# Designing a minibinder for a Paludibacter response regulator receiver domain

The starting design is a helical minibinder of 70 residues, set against a response regulator receiver domain-containing protein from Paludibacter. All structures here are computed, and every effect on binding is judged from those models rather than measured.

Target sequence: MKILICESNPLLMQLMGKELMAEQNEVRLAWVGEKMTSQLTSFAPDILITEVLLPHMNGFEFIHNARLQFPKMMIVVISSLSSNRLIELIFRLGADEFISKPFDPTHLNIHIQKAIQGKKNSFISNAIDYVTKI

Starting design: MTEEQRQAEQVVERLLRFAKNLLANPASGLTADDSKFLFLATIEYKYGDQGPEGQDLVRRAKERIDEVVN

The two are predicted to dock like this:
């Protein structure tokens, strides 16, 4: 799969990249700013893994615009954000999964596979609802 | 104004524009209270612990979003 990682901590970003590349994914890394937006558009990843607490930009707008541009893309937020209300708003803006920092990067692939399965199950449920609407 | 202050004002301006866009788009699923909360919580997270200048930015941001929501 094609995975874009947007993280401001260079060591964490490299550890996440290494873990996902070991699973035969095509991984791109973006630190901050215009590279995140331009790589999102040019790379068109299957999965976006991003922080929202980013210096000098609006990470919430980034997620919302990413969802608007790519309705089917998997969006995973990894953040130290602790406000339950902000986390709920992240999902309303288009995120599919939230992972709290600190987290173990060696477990990242397991979290991604769970998020993929949860999204597939939601799609099946929505299709059933559409057929059964009165 | 310092470069740091200029950058912070630009961030506040972008966050305010995003809040306005959410309020103007009912398909977003966010209420006016949600959009205001998102704006203020983000500003507080970024600048709330940066001394008197950060607190002044937060205070002015509250005034600005109240004008947009009212």
């Amino acid at each position: 799969m094609k995975i874009l990682i947007c993280e401001s901590n260079p060591l964490l970003m490299q550890l996440m990249g290494k873990e996902l590349m070991a699973e035969q994914n095509e991984v791109r890394l973006a630190w901050v700013g215009e590279k995140m937006t331009s790589q999102l558009t040019s790379f068109a990843p299957d999965i976006l893994i991003t922080e929202v607490l980013l210096p000098h930009m609006n990470g919430f707008e980034f997620i919302h615009n990413a969802r608007l541009q790519f309705p089917k893309m998997m969006i995973v937020v990894i953040s130290s954000l602790s406000s339950n209300r902000l986390i709920e708003l992240i999902f309303r803006l288009g995120a599919d999964e939230f992972i709290s920092k600190p987290f173990d990067p060696t477990h990242l692939n397991i979290h991604i596979q769970k998020a993929i399965q949860g999204k597939k199950n939601s799609f099946i449920s929505n299709a059933i609802d559409y057929v059964t609407k009165i | 104004m310092t470069e740091e202050q200029r950058q912070a004002e630009q961030v506040v301006e972008r966050l305010l524009r995003f809040a306005k866009n959410l309020l103007a788009n009912p398909a977003s699923g966010l209420t006016a209270d949600d959009s205001k909360f998102l704006f203020l919580a983000t500003i507080e997270y970024k600048y709330g612990d940066q001394g008197p200048e950060g607190q002044d930015l937060v205070r002015r941001a509250k005034e600005r979003i109240d004008e947009v929501v009212n």

The binder meets the target with two helices and the loop between them. On its first helix, Gln7, Val11 and Arg14 meet target His56, Leu15 touches target Asn58, and Phe18 lies across target Phe60, Glu61 and His64. In the binder's loop, Leu30 rests on target Leu89, Arg92 and Leu93.

On the binder's second helix, Asp34 forms salt bridges with target Arg85 and Arg92. Binder Phe37, Leu38, Ala41 and Thr42 line a surface that includes target Phe60 and Leu86, while binder Tyr45 and Lys46 reach the target loop at Leu53 and Leu54.

Edits always refer to the binder. Each mutant is made from, and compared with, the best design so far, called the parent.

1. With K46R, the binder is predicted to bind just as tightly. Lys46, on the second helix, donates a hydrogen bond to the backbone of target Leu54, whereas arginine only brushes the loop from Leu54 to Asn58. That hydrogen bond seems to be worth little, and the parent stays.

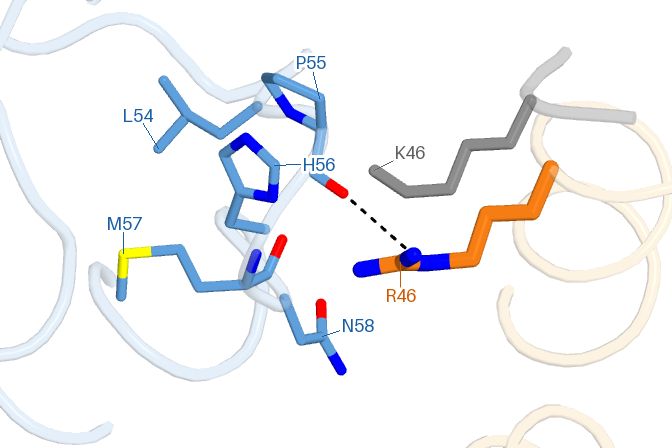
K46R beside target Leu54 to Asn58, with the old side chain in gray, the new one in orange and target residues in blue. Each close-up shows one of several predicted models, with close polar atoms joined by dashes; some don't hold up in repeat predictions, and the text doesn't count them.

2. D33Q/T42L: predicted binding deteriorates sharply. In the parent's second helix, Asp33 makes a backbone hydrogen bond with target Arg85 and Thr42 touches target Phe60. The mutant cannot be placed reliably on the target, so its contacts are unknown. Leucine may crowd the space at 42, but neither edit can be blamed separately, and both are dropped.

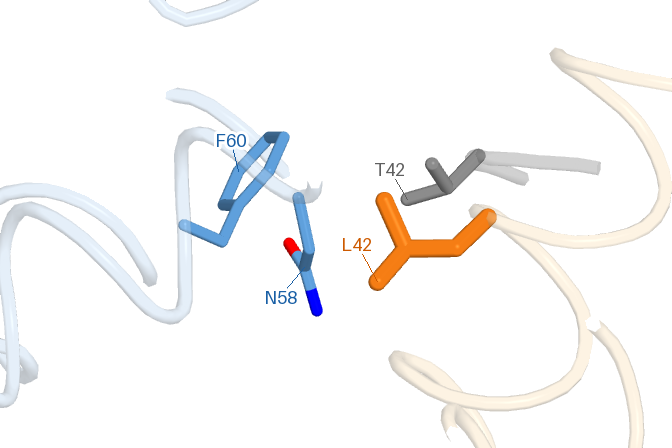
T42L with target Asn58 and Phe60.

3. The V11N mutant looks, in the model, like neither a better nor a worse binder. Valine on the first helix leans on target His56, and the polar asparagine merely grazes target Met57. The hydrophobic contact appears dispensable, and the parent keeps its valine.

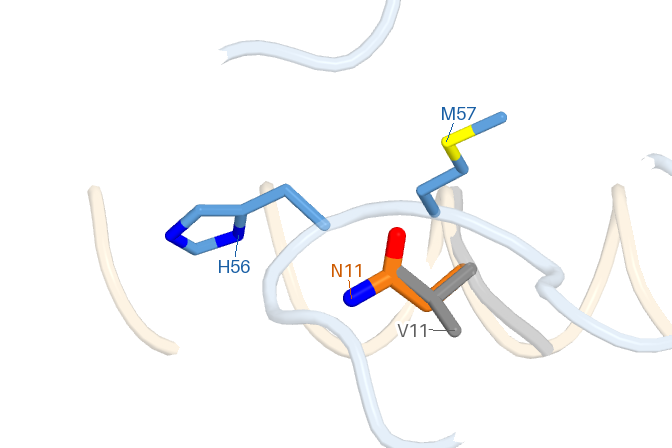
V11N with target His56 and Met57.

4. The modeled complex suggests that L22Y/L30E greatly loosens binding. Binder Leu22 sits at the fringe of target His64 and Leu93, while loop residue Leu30 covers target Leu89, Arg92 and Leu93. No dependable binding arrangement emerges for the mutant. A carboxylate against two leucines could be costly even with an arginine nearby, but so could the bulkier tyrosine. Neither is kept.

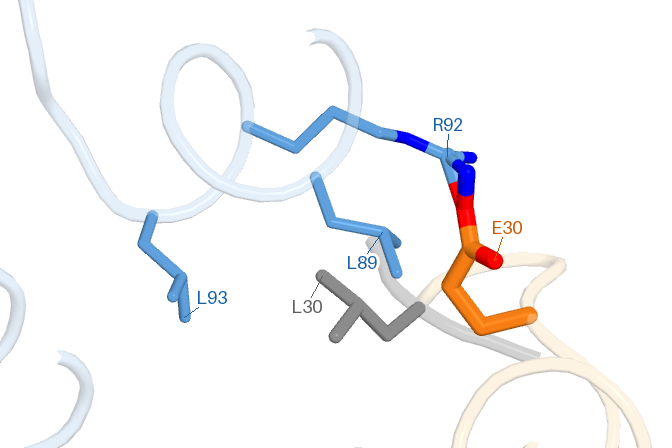
L30E with target Leu89, Arg92 and Leu93.

5. The Q7I mutant's predicted grip is no tighter or looser than before. Both glutamine and isoleucine contact target His56 from near the start of the first helix. This position seems indifferent to the change in polarity, and the parent stands.

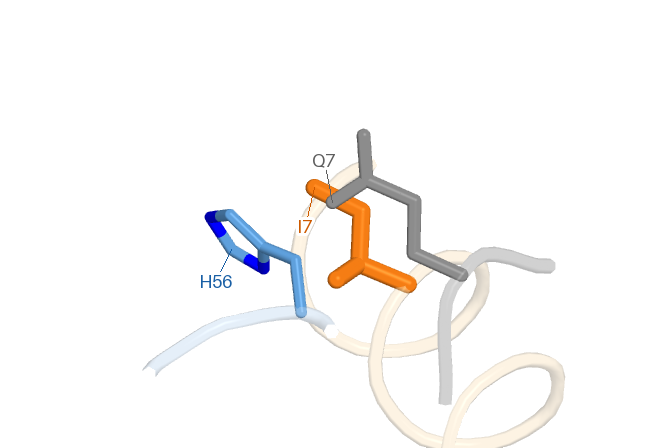
Q7I with target His56.

6. The modeled interaction between the target and the F18Y mutant is essentially unaffected. Tyrosine preserves the ring's contacts with target Phe60, Glu61 and His64 and adds a hydrogen bond to His64. The new bond may only repay the cost of taking a hydroxyl out of water. Phe18 stays.

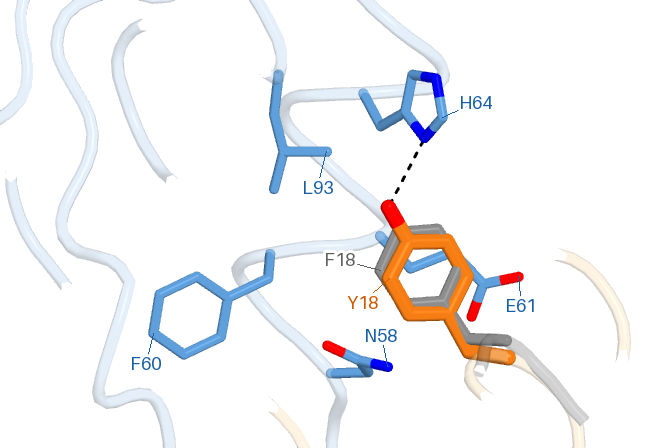
F18Y with target Asn58, Phe60, Glu61, His64 and Leu93.

7. With F37A/K46L, the binder is predicted to bind more tightly. Alanine at 37 gives up most of phenylalanine's contact with target Arg85 and Leu86. Leucine at 46 trades the hydrogen bond to the target's Leu54 backbone for nonpolar contact with Pro55.

   The rest of the interface adjusts: binder Leu38 gains target Leu89 and Leu93, and binder Ala41 gains Phe60. Binder Arg14 loses its hydrogen bond to the His56 backbone, and Thr42 leaves Phe60. Removing the ring may let the second helix settle against the target, though the credit cannot be divided between the edits. This mutant becomes the parent.

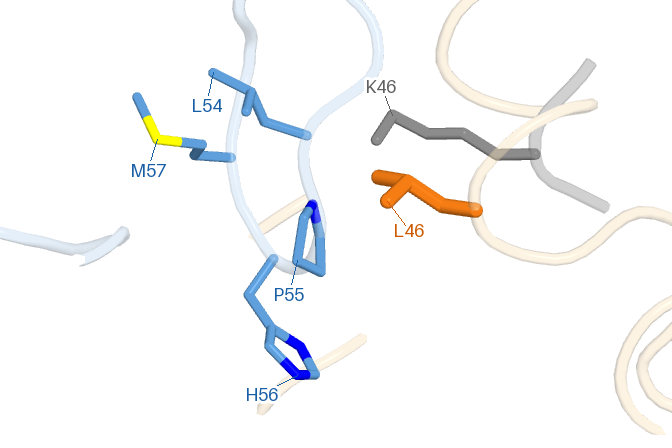
K46L with target Leu54, Pro55, His56 and Met57.

8. D34E: computed binding falls steeply against the new parent. Aspartate on the second helix pairs with target Arg85 and Arg92 and touches Leu89, whereas the glutamate mutant has no trustworthy placement. The charge is the same, so the extra methylene may fit this setting poorly, although there are no contacts to confirm it. Asp34 stays.

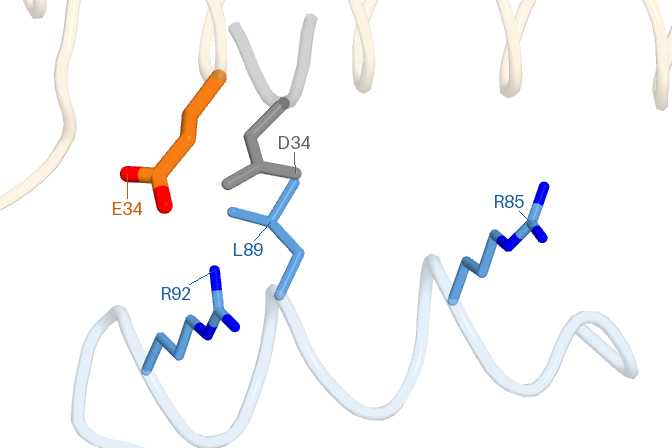
D34E with target Arg85, Leu89 and Arg92.

9. The R14D mutant looks like a worse binder in the prediction. In this parent, Arg14 on the first helix forms a salt bridge with target Glu61. Aspartate makes no lasting contact with the target. It is shorter and carries the same charge as Glu61, which plausibly accounts for the loss, and the edit is discarded.

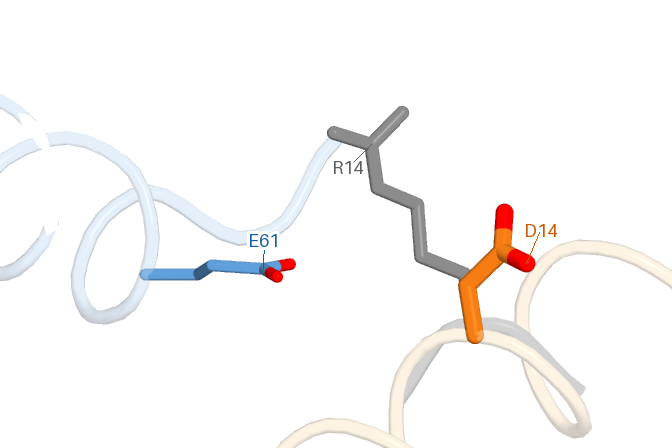
R14D with target Glu61.

10. The modeled complex suggests that L30M tightens binding. The parent's loop leucine now reaches only target Leu89 and Arg92, and methionine extends that contact to Leu93. Binder Leu22 also comes to rest on target His64 and Leu93. A flexible, unbranched hydrophobic chain may adapt well to this patch, and Met30 is carried forward.

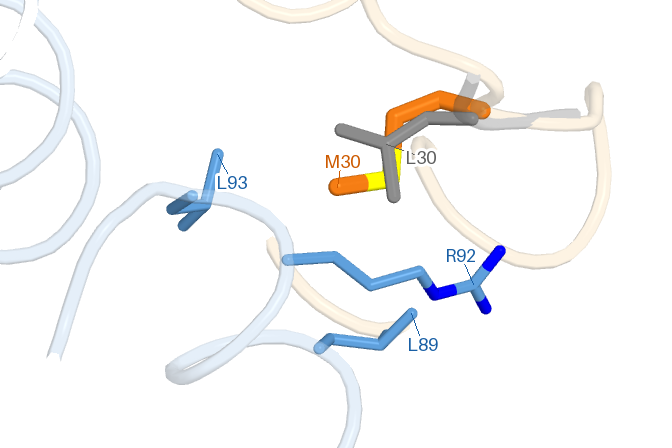
L30M with target Leu89, Arg92 and Leu93.

11. The Y45L mutant's predicted grip is much looser than before. Tyrosine on the second helix lies against target Leu53 and Leu54 and hydrogen-bonds to the Leu53 backbone. Leucine keeps only the nonpolar contact with Leu53. It gives up both ring surface and a hydrogen bond, and this comparison cannot say which matters more. Tyr45 stays.

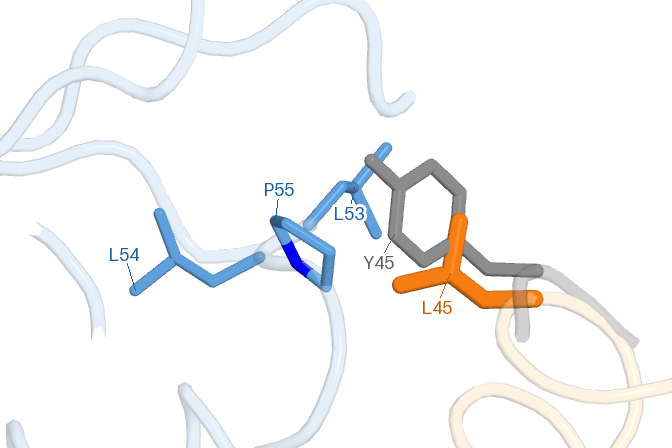
Y45L with target Leu53, Leu54 and Pro55.

12. The modeled interaction suffers badly when F18Y is made in the present parent. The binder takes a different position on the target. Residue 18 leaves target Phe60, Glu61 and His64 for His56, Met57 and Asn58, with a hydrogen bond to the His56 backbone.

    The same edit is neutral in mutant 6, so its effect depends on the rest of the binder. Perhaps the adjusted interface has less room for a hydroxyl. The edit is dropped.

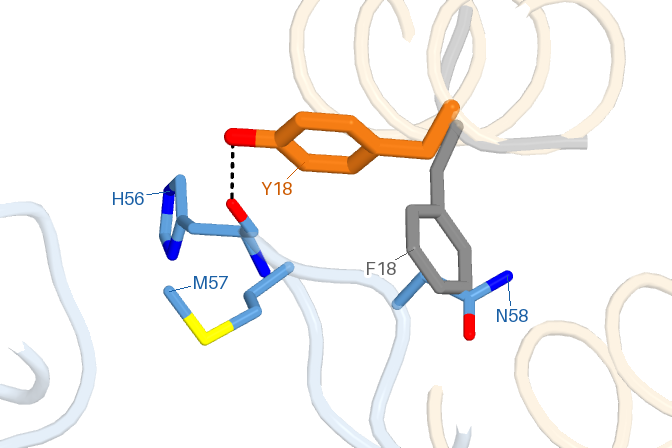
F18Y with target His56, Met57 and Asn58, the old binder laid onto the new pose.

13. With L15S, the binder is expected to bind more tightly. Leucine on the first helix presses a nonpolar surface against target Asn58, while serine forms a hydrogen bond with it. Binder Thr42 now hydrogen-bonds to Asn58 too, and binder Val11 and Arg14 gain close contact with target Met57 and Glu61, respectively. A backbone hydrogen bond from binder Gly29 to target Arg92 is lost.

    The likely lesson is that this asparagine prefers small polar partners to a hydrophobic cover. Ser15 joins the parent.

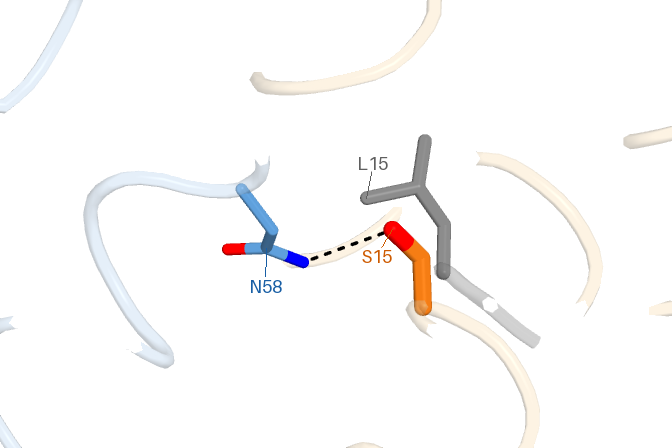
L15S with target Asn58.

14. F18R/Y45L: predicted binding deteriorates severely. The edits remove the binder's ring on target Phe60, Glu61 and His64 and its ring on Leu53 and Leu54, and the model finds no convincing fit. Y45L is already very damaging alone in mutant 11, so little can be learned about arginine at 18. Both edits are discarded.

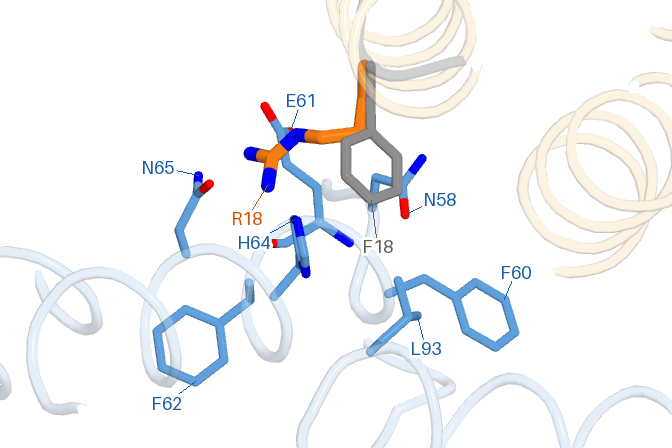
F18R with target Asn58, Phe60, Glu61, His64 and neighbors, the mutant laid onto the earlier design's pose.

15. The D34E/E63A mutant looks about equal to the parent in the model. Glutamate at 34 keeps target Leu89 and the salt bridge to Arg92 but loses the one to Arg85, while binder Gly29 regains its backbone bond to Arg92. Position 63, on the binder's third helix, has no regular target contact before or after.

    The contrast with mutant 8 could come from E63A or from the Met30 and Ser15 acquired since, and the contacts do not settle which. The parent is unchanged.

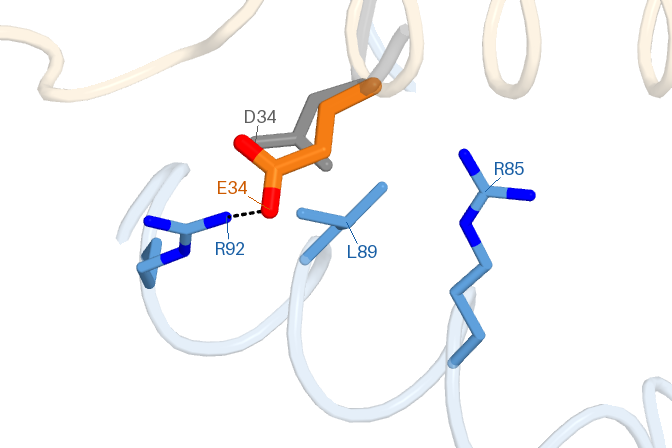
D34E with target Arg85, Leu89 and Arg92.

16. The modeled complex suggests that M30I makes little difference to binding. Methionine spans target Leu89, Arg92 and Leu93, whereas isoleucine holds only Arg92. The backbone bond from binder Gly29 to Arg92 returns and may compensate. Reaching all three residues is apparently not essential, but Met30 is retained.

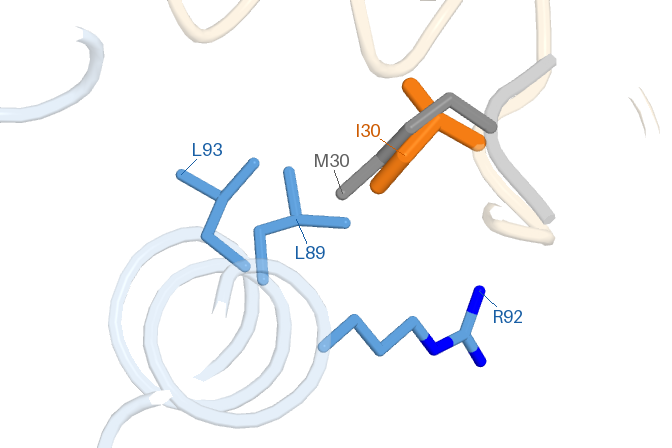
M30I with target Leu89, Arg92 and Leu93.

17. The Y45W mutant's computed grip is about as tight as before. Tryptophan lacks tyrosine's hydrogen bond to the target's Leu53 backbone but covers Leu53, Leu54 and also Pro55. Binder Leu22 loses target His64. Taken with Y45L, this suggests that a broad aromatic surface can suffice without the hydrogen bond. With nothing gained, Tyr45 stays.

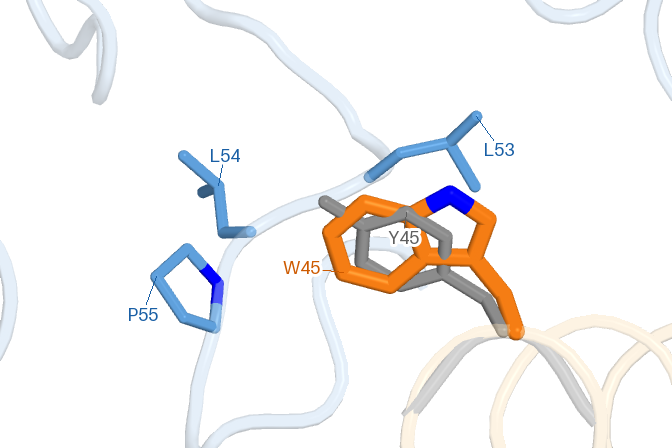
Y45W with target Leu53, Leu54 and Pro55.

18. The predicted interaction between the target and the D34V mutant suffers greatly. Valine still touches target Leu89 but cannot form salt bridges with Arg85 or Arg92. Binder Leu22 also loses target Leu93, and Met30 loses Leu89. A negative charge at 34 appears important, even if mutant 8 shows that charge alone does not always suffice. The edit is dropped.

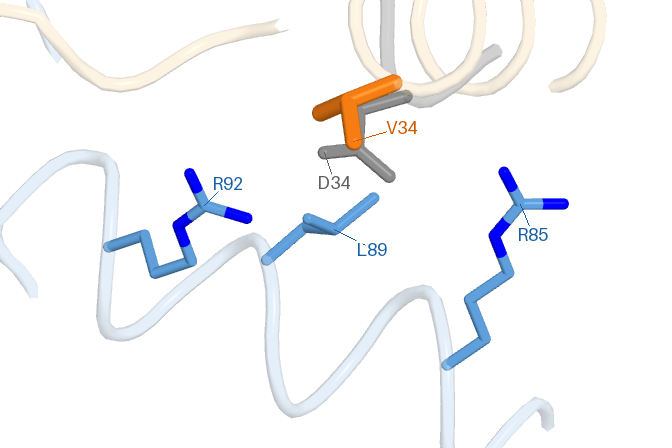
D34V with target Arg85, Leu89 and Arg92.

19. With L46F, the binder is predicted to bind less tightly. Phenylalanine widens leucine's contact with target Pro55 to include Leu53 and Leu54, and binder Val11 gains target His56. However, binder Thr42 loses its hydrogen bond to Asn58, Arg14 its close packing against Glu61, and Leu22 its contact with His64. The rigid ring may gain local contact by nudging the rest of the binder out of place. Leu46 stays.

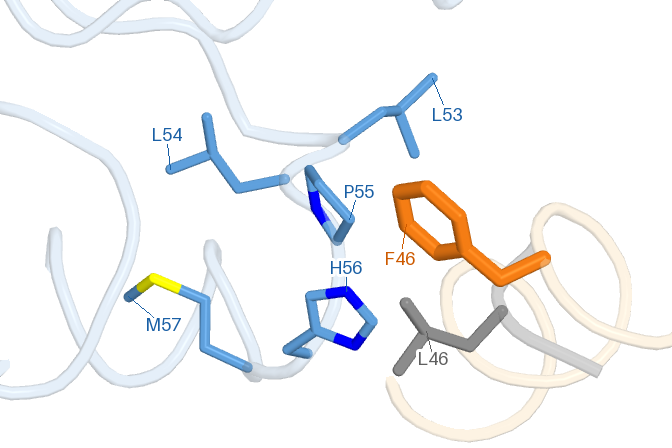
L46F with target Leu53, Leu54, Pro55, His56 and Met57.

The best design overall is mutant 13, which carries L15S/L30M/F37A/K46L. It is predicted to bind far better than the starting design, and its interface is modeled with confidence.

Final design: MTEEQRQAEQVVERSLRFAKNLLANPASGMTADDSKALFLATIEYLYGDQGPEGQDLVRRAKERIDEVVN

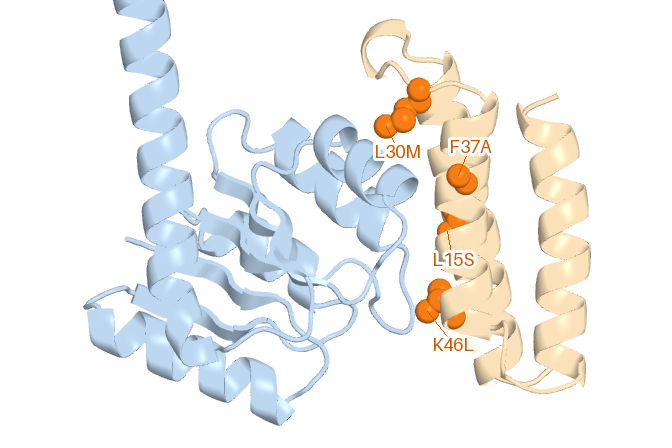
The final complex, with the target in pale blue, the binder in pale orange and the side chains that differ from the start as orange spheres.

## What this target wants from a binder

The predictions favor a hydrophobic core supported by well-placed polar groups. Binder Leu38 and Ala41 cover target Phe60, Leu86, Leu89 and Leu93, with Phe18 and Leu22 alongside at His64. Loop position 30 suits methionine, or isoleucine about equally. Position 45 needs a large aromatic, tyrosine or tryptophan, against target Leu53 and Leu54. Alanine at 37 and leucine at 46 are favored as a pair.

Among polar contacts, the models favor aspartate at binder position 34 for target Arg85 and Arg92, arginine at 14 for Glu61, and serine at 15, which joins Thr42 in bonding to Asn58. Binder positions 7 and 11 tolerate the edits tried.

The predictions argue against valine at 34, aspartate at 14, leucine at 45 and phenylalanine at 46. Tyrosine at 18 and glutamate at 34 are risky, since each is neutral in one background and very damaging in another. D33Q/T42L and L22Y/L30E are disfavored as pairs, with the individual causes unresolved.